The target is an HTH MarR-type domain-containing protein from Spirochaetaceae: MFKLDDCVYYMATLGLKKVTDTYNKTFIKYGATRVQWIALYYIKKSQGIRQMDLADMMESQETTIARLINRMEKNRLIEKQHDPQDGRAVKLYCTDQGNELFKELLPVCKNFFKNITTDISKEDLDTFKNVLDKLVENSMNHLI

The starting binder is a nanobody, numbered sequentially rather than by an antibody scheme: EVQLVESGGGLVQAGGSLRLSCVASGITKNFYYAAWYRQPPGNERDWVATIRLGTTIYADSVKGRFTVSRDNAKNTLYLQMNSLEPEDTATYYCWDGRYDIWGQGTLVTVSS

This is the structural model for those sequences.
């Protein structure tokens, strides 16, 4: 008999939703949002990333990311550069202010993930990450 | 304890191809979040390509010419570089996002 709540995929989605909600609240004290932090992280790690590729990395729609990026630009956290050879291509870079916010938020992020992994071994965490990677790989390989 | 070793660099003519490899040793089992960077002579290190959970993204300057991939059975990350240009001359570095570690680099020289 199929039991939805016994499905590892479904349980993972529900559990991670609750974790994400808590993570969102963590950034409020610093005048930031979870999605701003994540966008800032990827832009800093991949200077010159196209806005459309950032959307792919964040598993979000391009219009959602465009609104986020516009807000971050207004707050001087990032800057846009249009490709002169492709006027629709938008490349993203961190500003000095964005780099300073990154430095402020990084320990916040580290502390959050340290806290939610309390009493979970490194071996179990590594297994979870490897299982997740395999689930993604299997889902892609069996699409026909 | 986790180490990354790049290889496959060398001298190649413009328009040629190279495949770079990055082999992880130690307790690393998968490259589920990894990237390639490059440092041209006398310049800062630039982002080249990223792979994370099946998603691949590329710097504009290499899109369409370079391909990042992995072989989990060999614990190896690859960068296939086609249609090389002199501007691609750089030391190429592998980065593992799980451990925030870098390899020692492999030099690619593209002659005109």
């Amino acid at each position: 008999m199929f039991k939805l709540d016994d499905c590892v995929y479904y349980m993972a989605t529900l559990g991670l939703k609750k974790v994400t909600d808590t993570y969102n609240k963590t950034f409020i004290k610093y005048g930031a949002t979870r999605v701003q932090w994540i966008a800032l992280y990827y832009i800093k790690k991949s200077q010159g990333i196209r806005q459309m590729d950032l959307a792919d990395m964040m598993e979000s729609q391009e219009t959602t990311i465009a609104r986020l990026i516009n807000r971050m630009e207004k707050n001087r956290l990032i800057e846009k550069q249009h490709d002169p050879q492709d006027g629709r291509a938008v490349k993203l870079y961190c500003t000095d202010q964005g780099n300073e916010l990154f430095k402020e938020l990084l320990p916040v992020c580290k502390n959050f993930f340290k806290n939610i992994t309390t009493d979970i071994s490194k071996e179990d965490l590594d297994t979870f990450k490897n299982v997740l990677d395999k689930l993604v790989e299997n889902s892609m390989n069996h699409l026909i | 304890e986790v180490q990354l070793v790049e290889s496959g660099g060398g001298l190649v003519q413009a328009g040629g191809s190279l495949r770079l490899s990055c082999v992880a040793s130690g307790i690393t089992k998968n490259f589920y979040y990894a990237a390639w960077y490059r440092q041209p002579p006398g310049n800062e290190r630039d982002w080249v390509a990223t792979i994370r959970l099946g998603t691949t993204i590329y710097a504009d300057s290499v899109k369409g010419r370079f391909t990042v991939s992995r072989d989990n059975a060999k614990n190896t990350l690859y960068l296939q570089m086609n249609s090389l240009e002199p501007e691609d001359t750089a030391t190429y570095y592998c980065w593992d996002g799980r451990y925030d570690i870098w390899g020692q680099g492999t030099l690619v020289t593209v002659s005109s």

The site centres on the target's helical residues Y41, Y42, K45, D53, D56 and M57, plus loop residues S46 to R50. The nanobody covers these with its CDRs and framework, while CDR1 also reaches target K129, N130 and D133. All structures and binding outcomes here are computed predictions, not measurements. Each variant is built on the best design so far, the baseline.

T55F+I57M is predicted to bind more weakly. In the starting CDR2, T55 rests against target D56, and I57 against target I49, D53 and M57. The variant has no reliable pose, so neither mutation can be singled out.

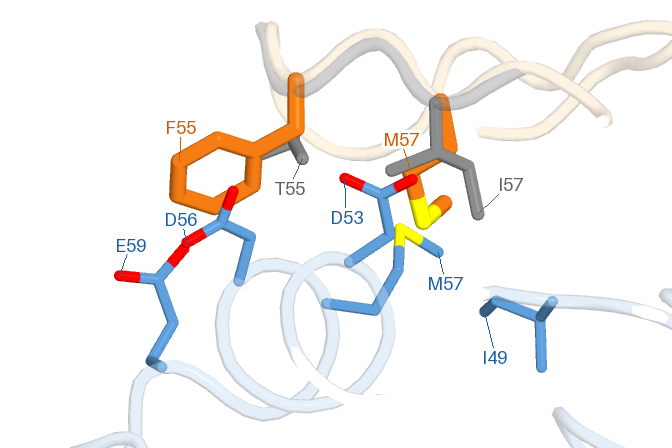
I57M and T55F laid onto the earlier pose near target I49, D53, D56 and M57, with old side chains gray, new ones orange and target residues blue. In every panel, a dashed line is a polar contact in that particular model; the text counts only contacts that most of the models share.

Y32L leaves predicted affinity about the same. Leucine keeps this CDR1 position's packing against target K129 and D133, suggesting that the aromatic ring is dispensable.

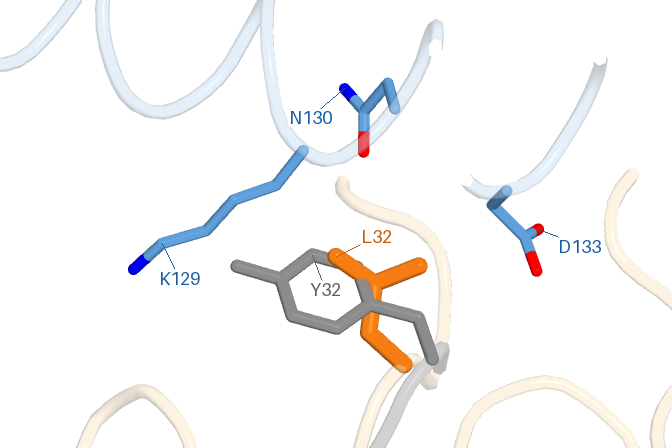
Y32L beside target K129, N130 and D133.

Y58L+D100W makes little difference to predicted binding. CDR2 position 58 stays marginal, while in CDR3 a tryptophan lying against target Y41 replaces an aspartate that grazed K45. The pose shifts, adding a salt bridge from binder R52 to target E59 but costing binder Y37 its hydrogen bond to the target K45 backbone. Gains and losses may cancel.

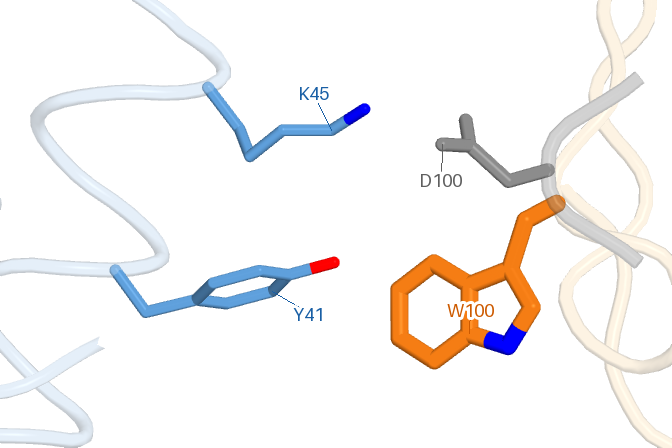
D100W near target Y41 and K45.

With Y32E+I57L, predicted affinity decreases. Glutamate puts a negative charge where tyrosine met target K129 and D133, and leucine changes the branching beside target I49 and M57. Either could matter, but no dependable pose emerges to tell.

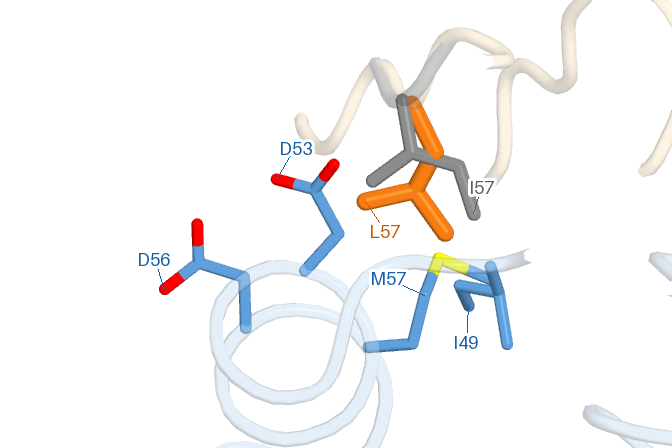
I57L laid onto the earlier pose by target I49, D53, D56 and M57.

L53F+D100V is expected to be a weaker binder. Both original residues only brush the target, L53 in CDR2 at D133 and V136, and D100 at K45. The variant's placement is uncertain, and those faint contacts do not explain the loss.

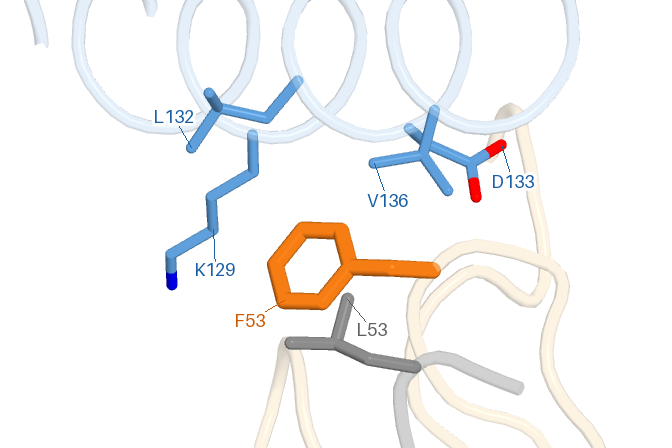
L53F near target K129, L132, D133 and V136.

F31N+T55V is predicted to bind more tightly and becomes the baseline. CDR1 position 31 has no lasting contact either way, and valine sits against target D56 much as threonine did, with a methyl replacing the hydroxyl. Binder R52 gains packing on target Y42 but loses its hydrogen bond to the M57 backbone, and binder Y32 leaves target D133. No clear cause stands out.

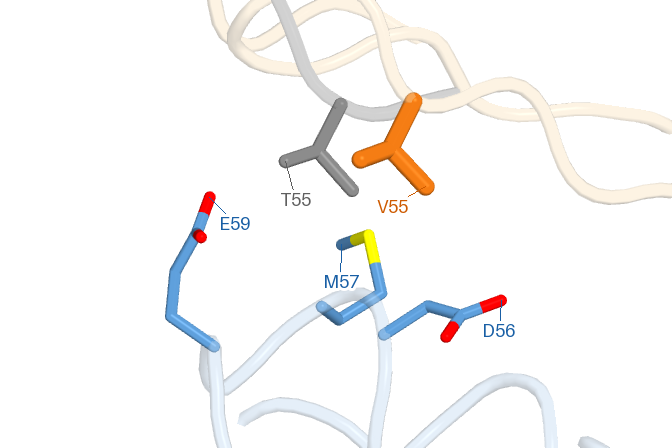
T55V beside target D56, M57 and E59.

For N30S+R52K, predicted affinity increases, and both mutations are carried forward. In CDR1, serine hydrogen-bonds to target D133 where asparagine only packed, and binder Y32 returns to that aspartate. In CDR2, lysine gives up arginine's hydrogen bond to target Y42 but still lies along Y42 and M57, so its aliphatic stem may be what counts. The credit cannot be divided.

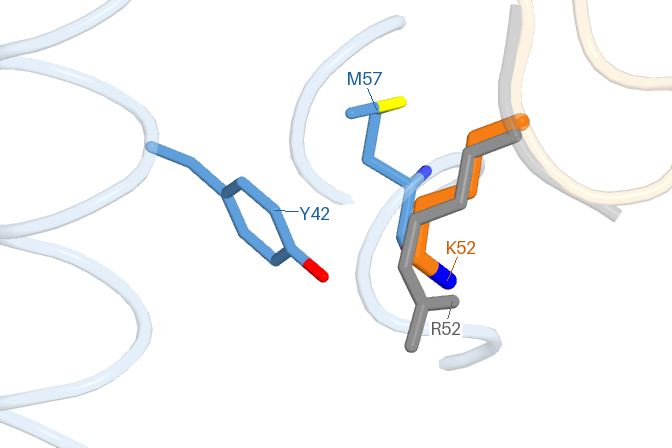
R52K against target Y42 and M57.

Y33L is predicted to impair binding. This CDR1 tyrosine nestles against target Y41, Y42 and M57, which leucine hardly reaches. Binder K52 also loses target Y42, and framework K63 its salt bridge to target D53. The broad ring probably fills this aromatic and methionine patch in a way leucine cannot.

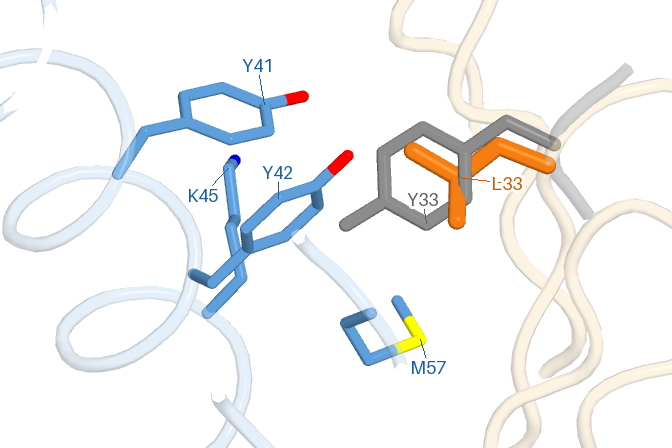
Y33L among target Y41, Y42, K45 and M57.

T50Q+W95Y is expected to be a much weaker binder. T50 in CDR2 packs against target M57, and W95 in CDR3 against target K45, but their replacements only skim the surface. The pose moves, pulling binder Y33 off both target tyrosines and breaking binder Y37's bond to the K45 backbone. A longer polar residue and a smaller ring may each disturb the central fit.

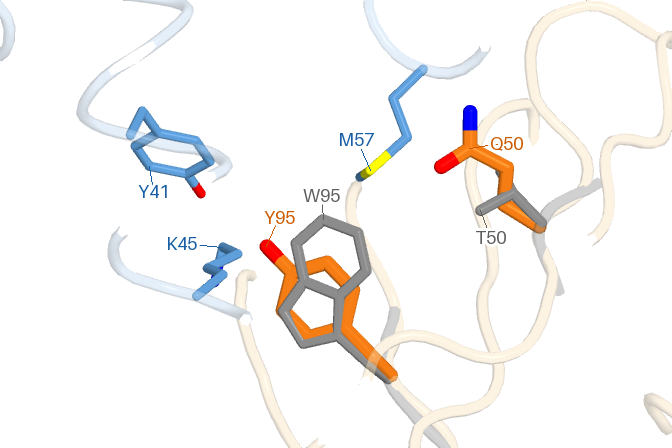
T50Q and W95Y near target Y41, K45 and M57, with the old binder laid onto the new pose.

Predicted affinity holds steady with S30F, and the baseline keeps serine. Phenylalanine finds no stable partner, and both the serine's hydrogen bond and binder Y32's packing at target D133 disappear. Those contacts apparently contribute little.

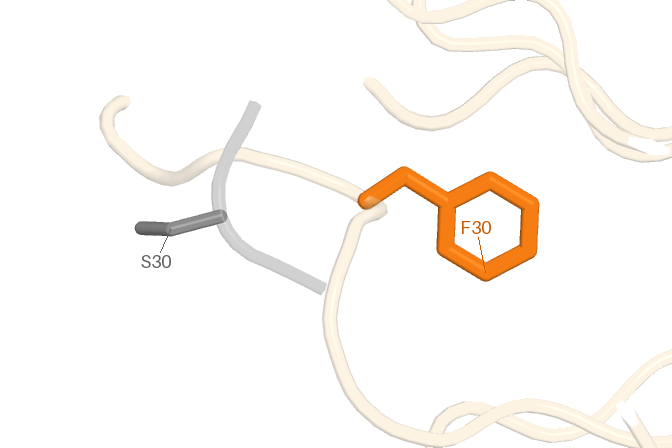
S30F with the old binder laid onto the new pose and no target residue close enough to draw.

Y33V+K52M is predicted to bind far more weakly. It replaces two residues that share target Y42 and M57, and yields no trustworthy pose. Shrinking position 33 plausibly hurts as it did with leucine, though the methionine may contribute.

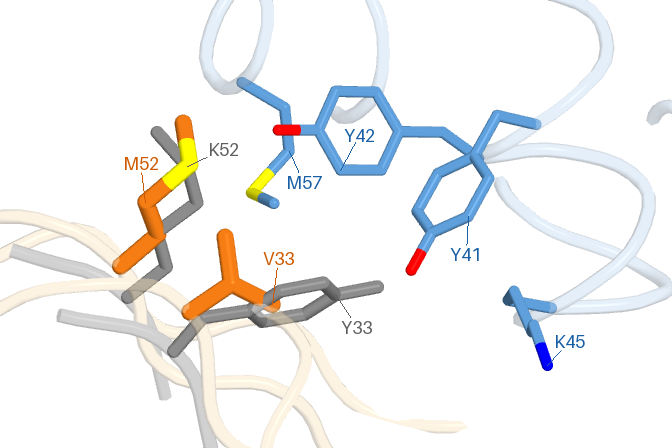
K52M and Y33V near target Y41, Y42, K45 and M57.

Predicted affinity decreases with S30Y+T50W. Y30 only grazes target D133, whereas W50 extends beyond target M57 to Y42 and K45 and hydrogen-bonds to S46. Meanwhile binder Y33 loses both target tyrosines and K52 loses Y42. Since an aromatic at 30 was tolerated, the likelier problem is tryptophan displacing more useful contacts.

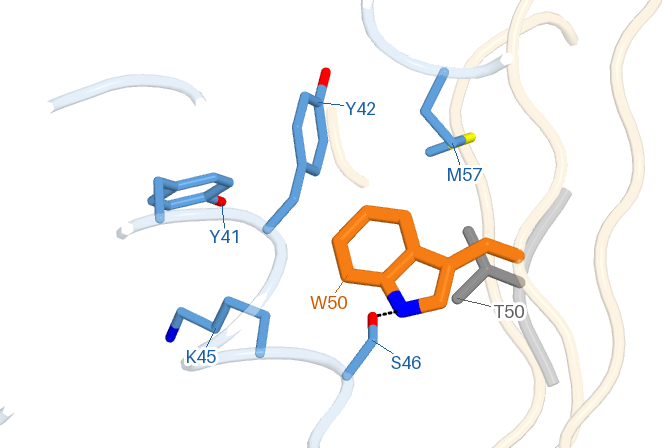
T50W among target Y41, Y42, K45, S46 and M57.

V55K+R98H has no clear effect on predicted binding. K55 trades packing on target D56 for a hydrogen bond to its backbone and a salt bridge to E59. In CDR3, histidine eases away from target K129, where arginine brought like charges together. Both look helpful, but exposed polar contacts compete with water and may earn little.

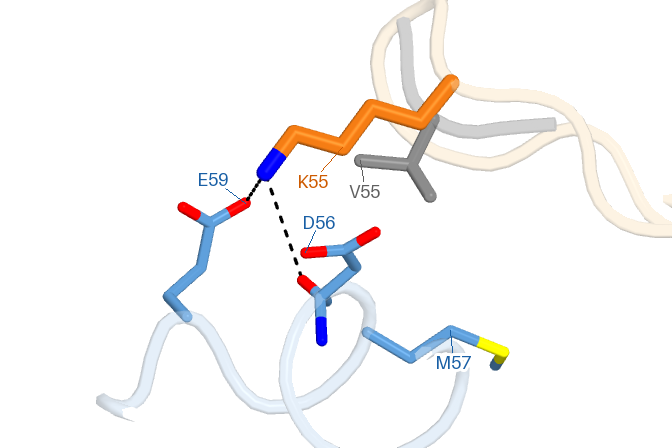
V55K beside target D56, M57 and E59.

T50F+I57R is predicted to impair binding severely. Two residues touching target M57 become larger, and one becomes charged beside hydrophobic target I49. Crowding is a reasonable guess, though there is no credible pose to check.

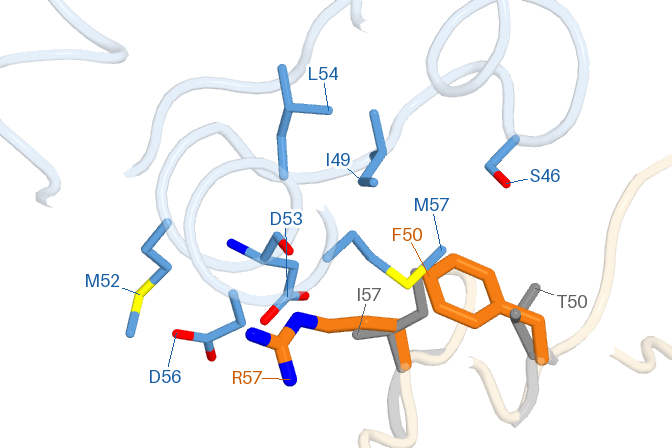
I57R and T50F laid onto the earlier pose near target S46, I49, D53 and M57.

Y32N+Y33W is expected to be a weaker binder. Asparagine loses Y32's hydrogen bond and packing at target D133. Tryptophan keeps target Y41 and Y42 but misses M57, and binder K63 parts from target D53. Aromatic character alone may not suffice at 33, although this pair does not isolate it.

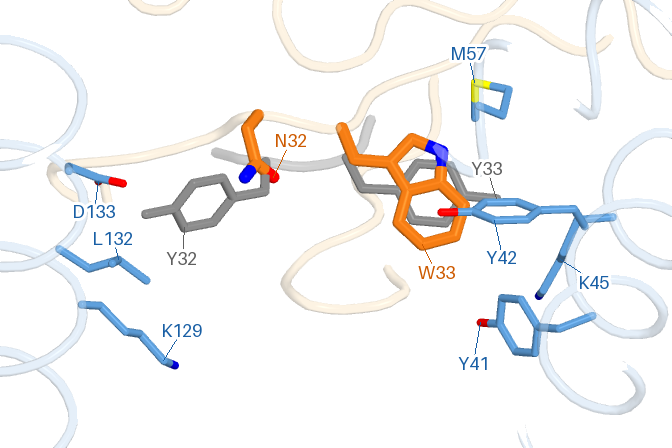
Y33W and Y32N near target Y41, Y42, M57, K129 and D133.

R98D is predicted to improve binding and joins the baseline. Arginine pressed against the positively charged target K129. Aspartate makes no persistent contact, but binder T28 gains a hydrogen bond to target D126. Reversing the charge probably suits this spot, whereas histidine, tried alongside V55K, brought no net gain.

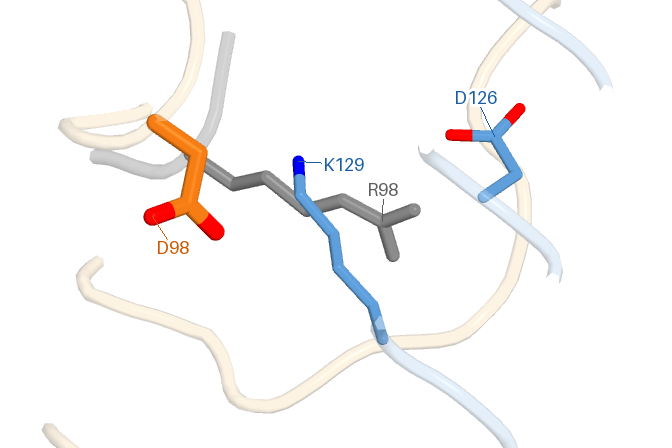
R98D near target D126 and K129.

N31Y+K52V is predicted to bind more weakly. Position 31 goes from brushing target D133 to no regular contact. Valine still touches target M57 but lacks lysine's reach to Y42 and its hydrogen bond to the M57 backbone, and binder T50 slips off M57. The shorter side chain at 52 is the likelier cause.

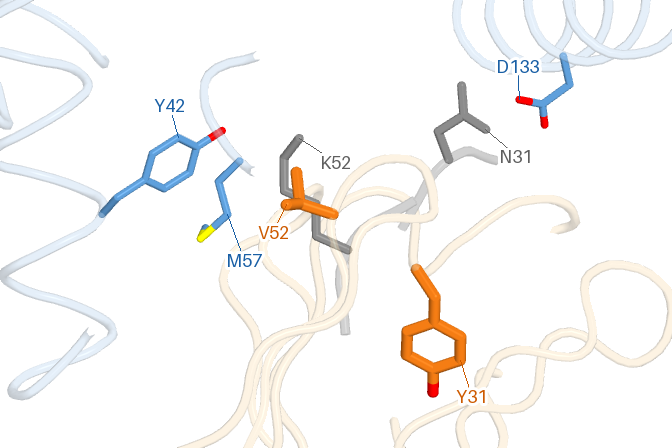
K52V and N31Y near target Y42, M57 and D133.

I57V leaves predicted affinity essentially unchanged, so isoleucine stays. Valine loses target I49 but keeps D53 and M57, and binder V55 picks up packing on target M57 as K52 loses it. A slightly smaller β-branched residue seems acceptable.

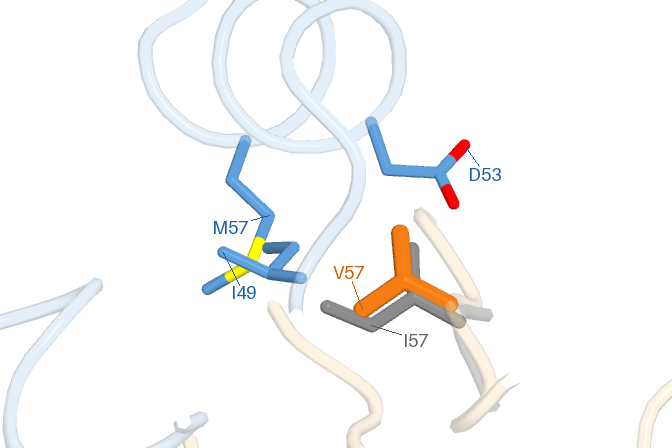
I57V beside target I49, D53 and M57.

The best design carries N30S+F31N+R52K+T55V+R98D. It is predicted to bind much more tightly than the start, with moderate confidence in the modelled interface: EVQLVESGGGLVQAGGSLRLSCVASGITKSNYYAAWYRQPPGNERDWVATIKLGVTIYADSVKGRFTVSRDNAKNTLYLQMNSLEPEDTATYYCWDGDYDIWGQGTLVTVSS

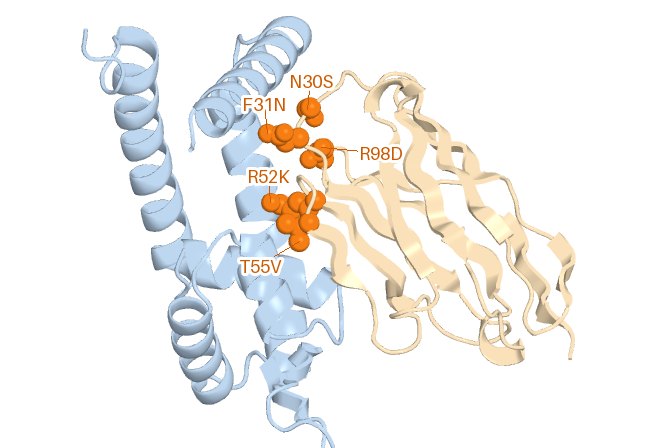
The final complex, with the target pale blue, the binder pale orange and side chains that differ from the start as orange spheres.

The predictions favor a binder that fits closely around target Y41, Y42 and M57. That means tyrosine at binder position 33, a small residue such as threonine at 50, a long lysine at 52, and isoleucine or valine at 57. Valine at 55 and aspartate at 98 complete the preferred set. The best model also retains W95 and Y37 at target K45, W47 against target S46 and I49, and D60 salt-bridged to target R50 and K91, although these were never changed individually.

Binder positions 30 and 32 tolerate some substitution. The predictions argue against shrinking 33, against arginine at 98 beside target K129 and, from paired mutations only, against enlarging 50 or shortening 52. Extra contacts bring no predicted benefit when they displace the central packing.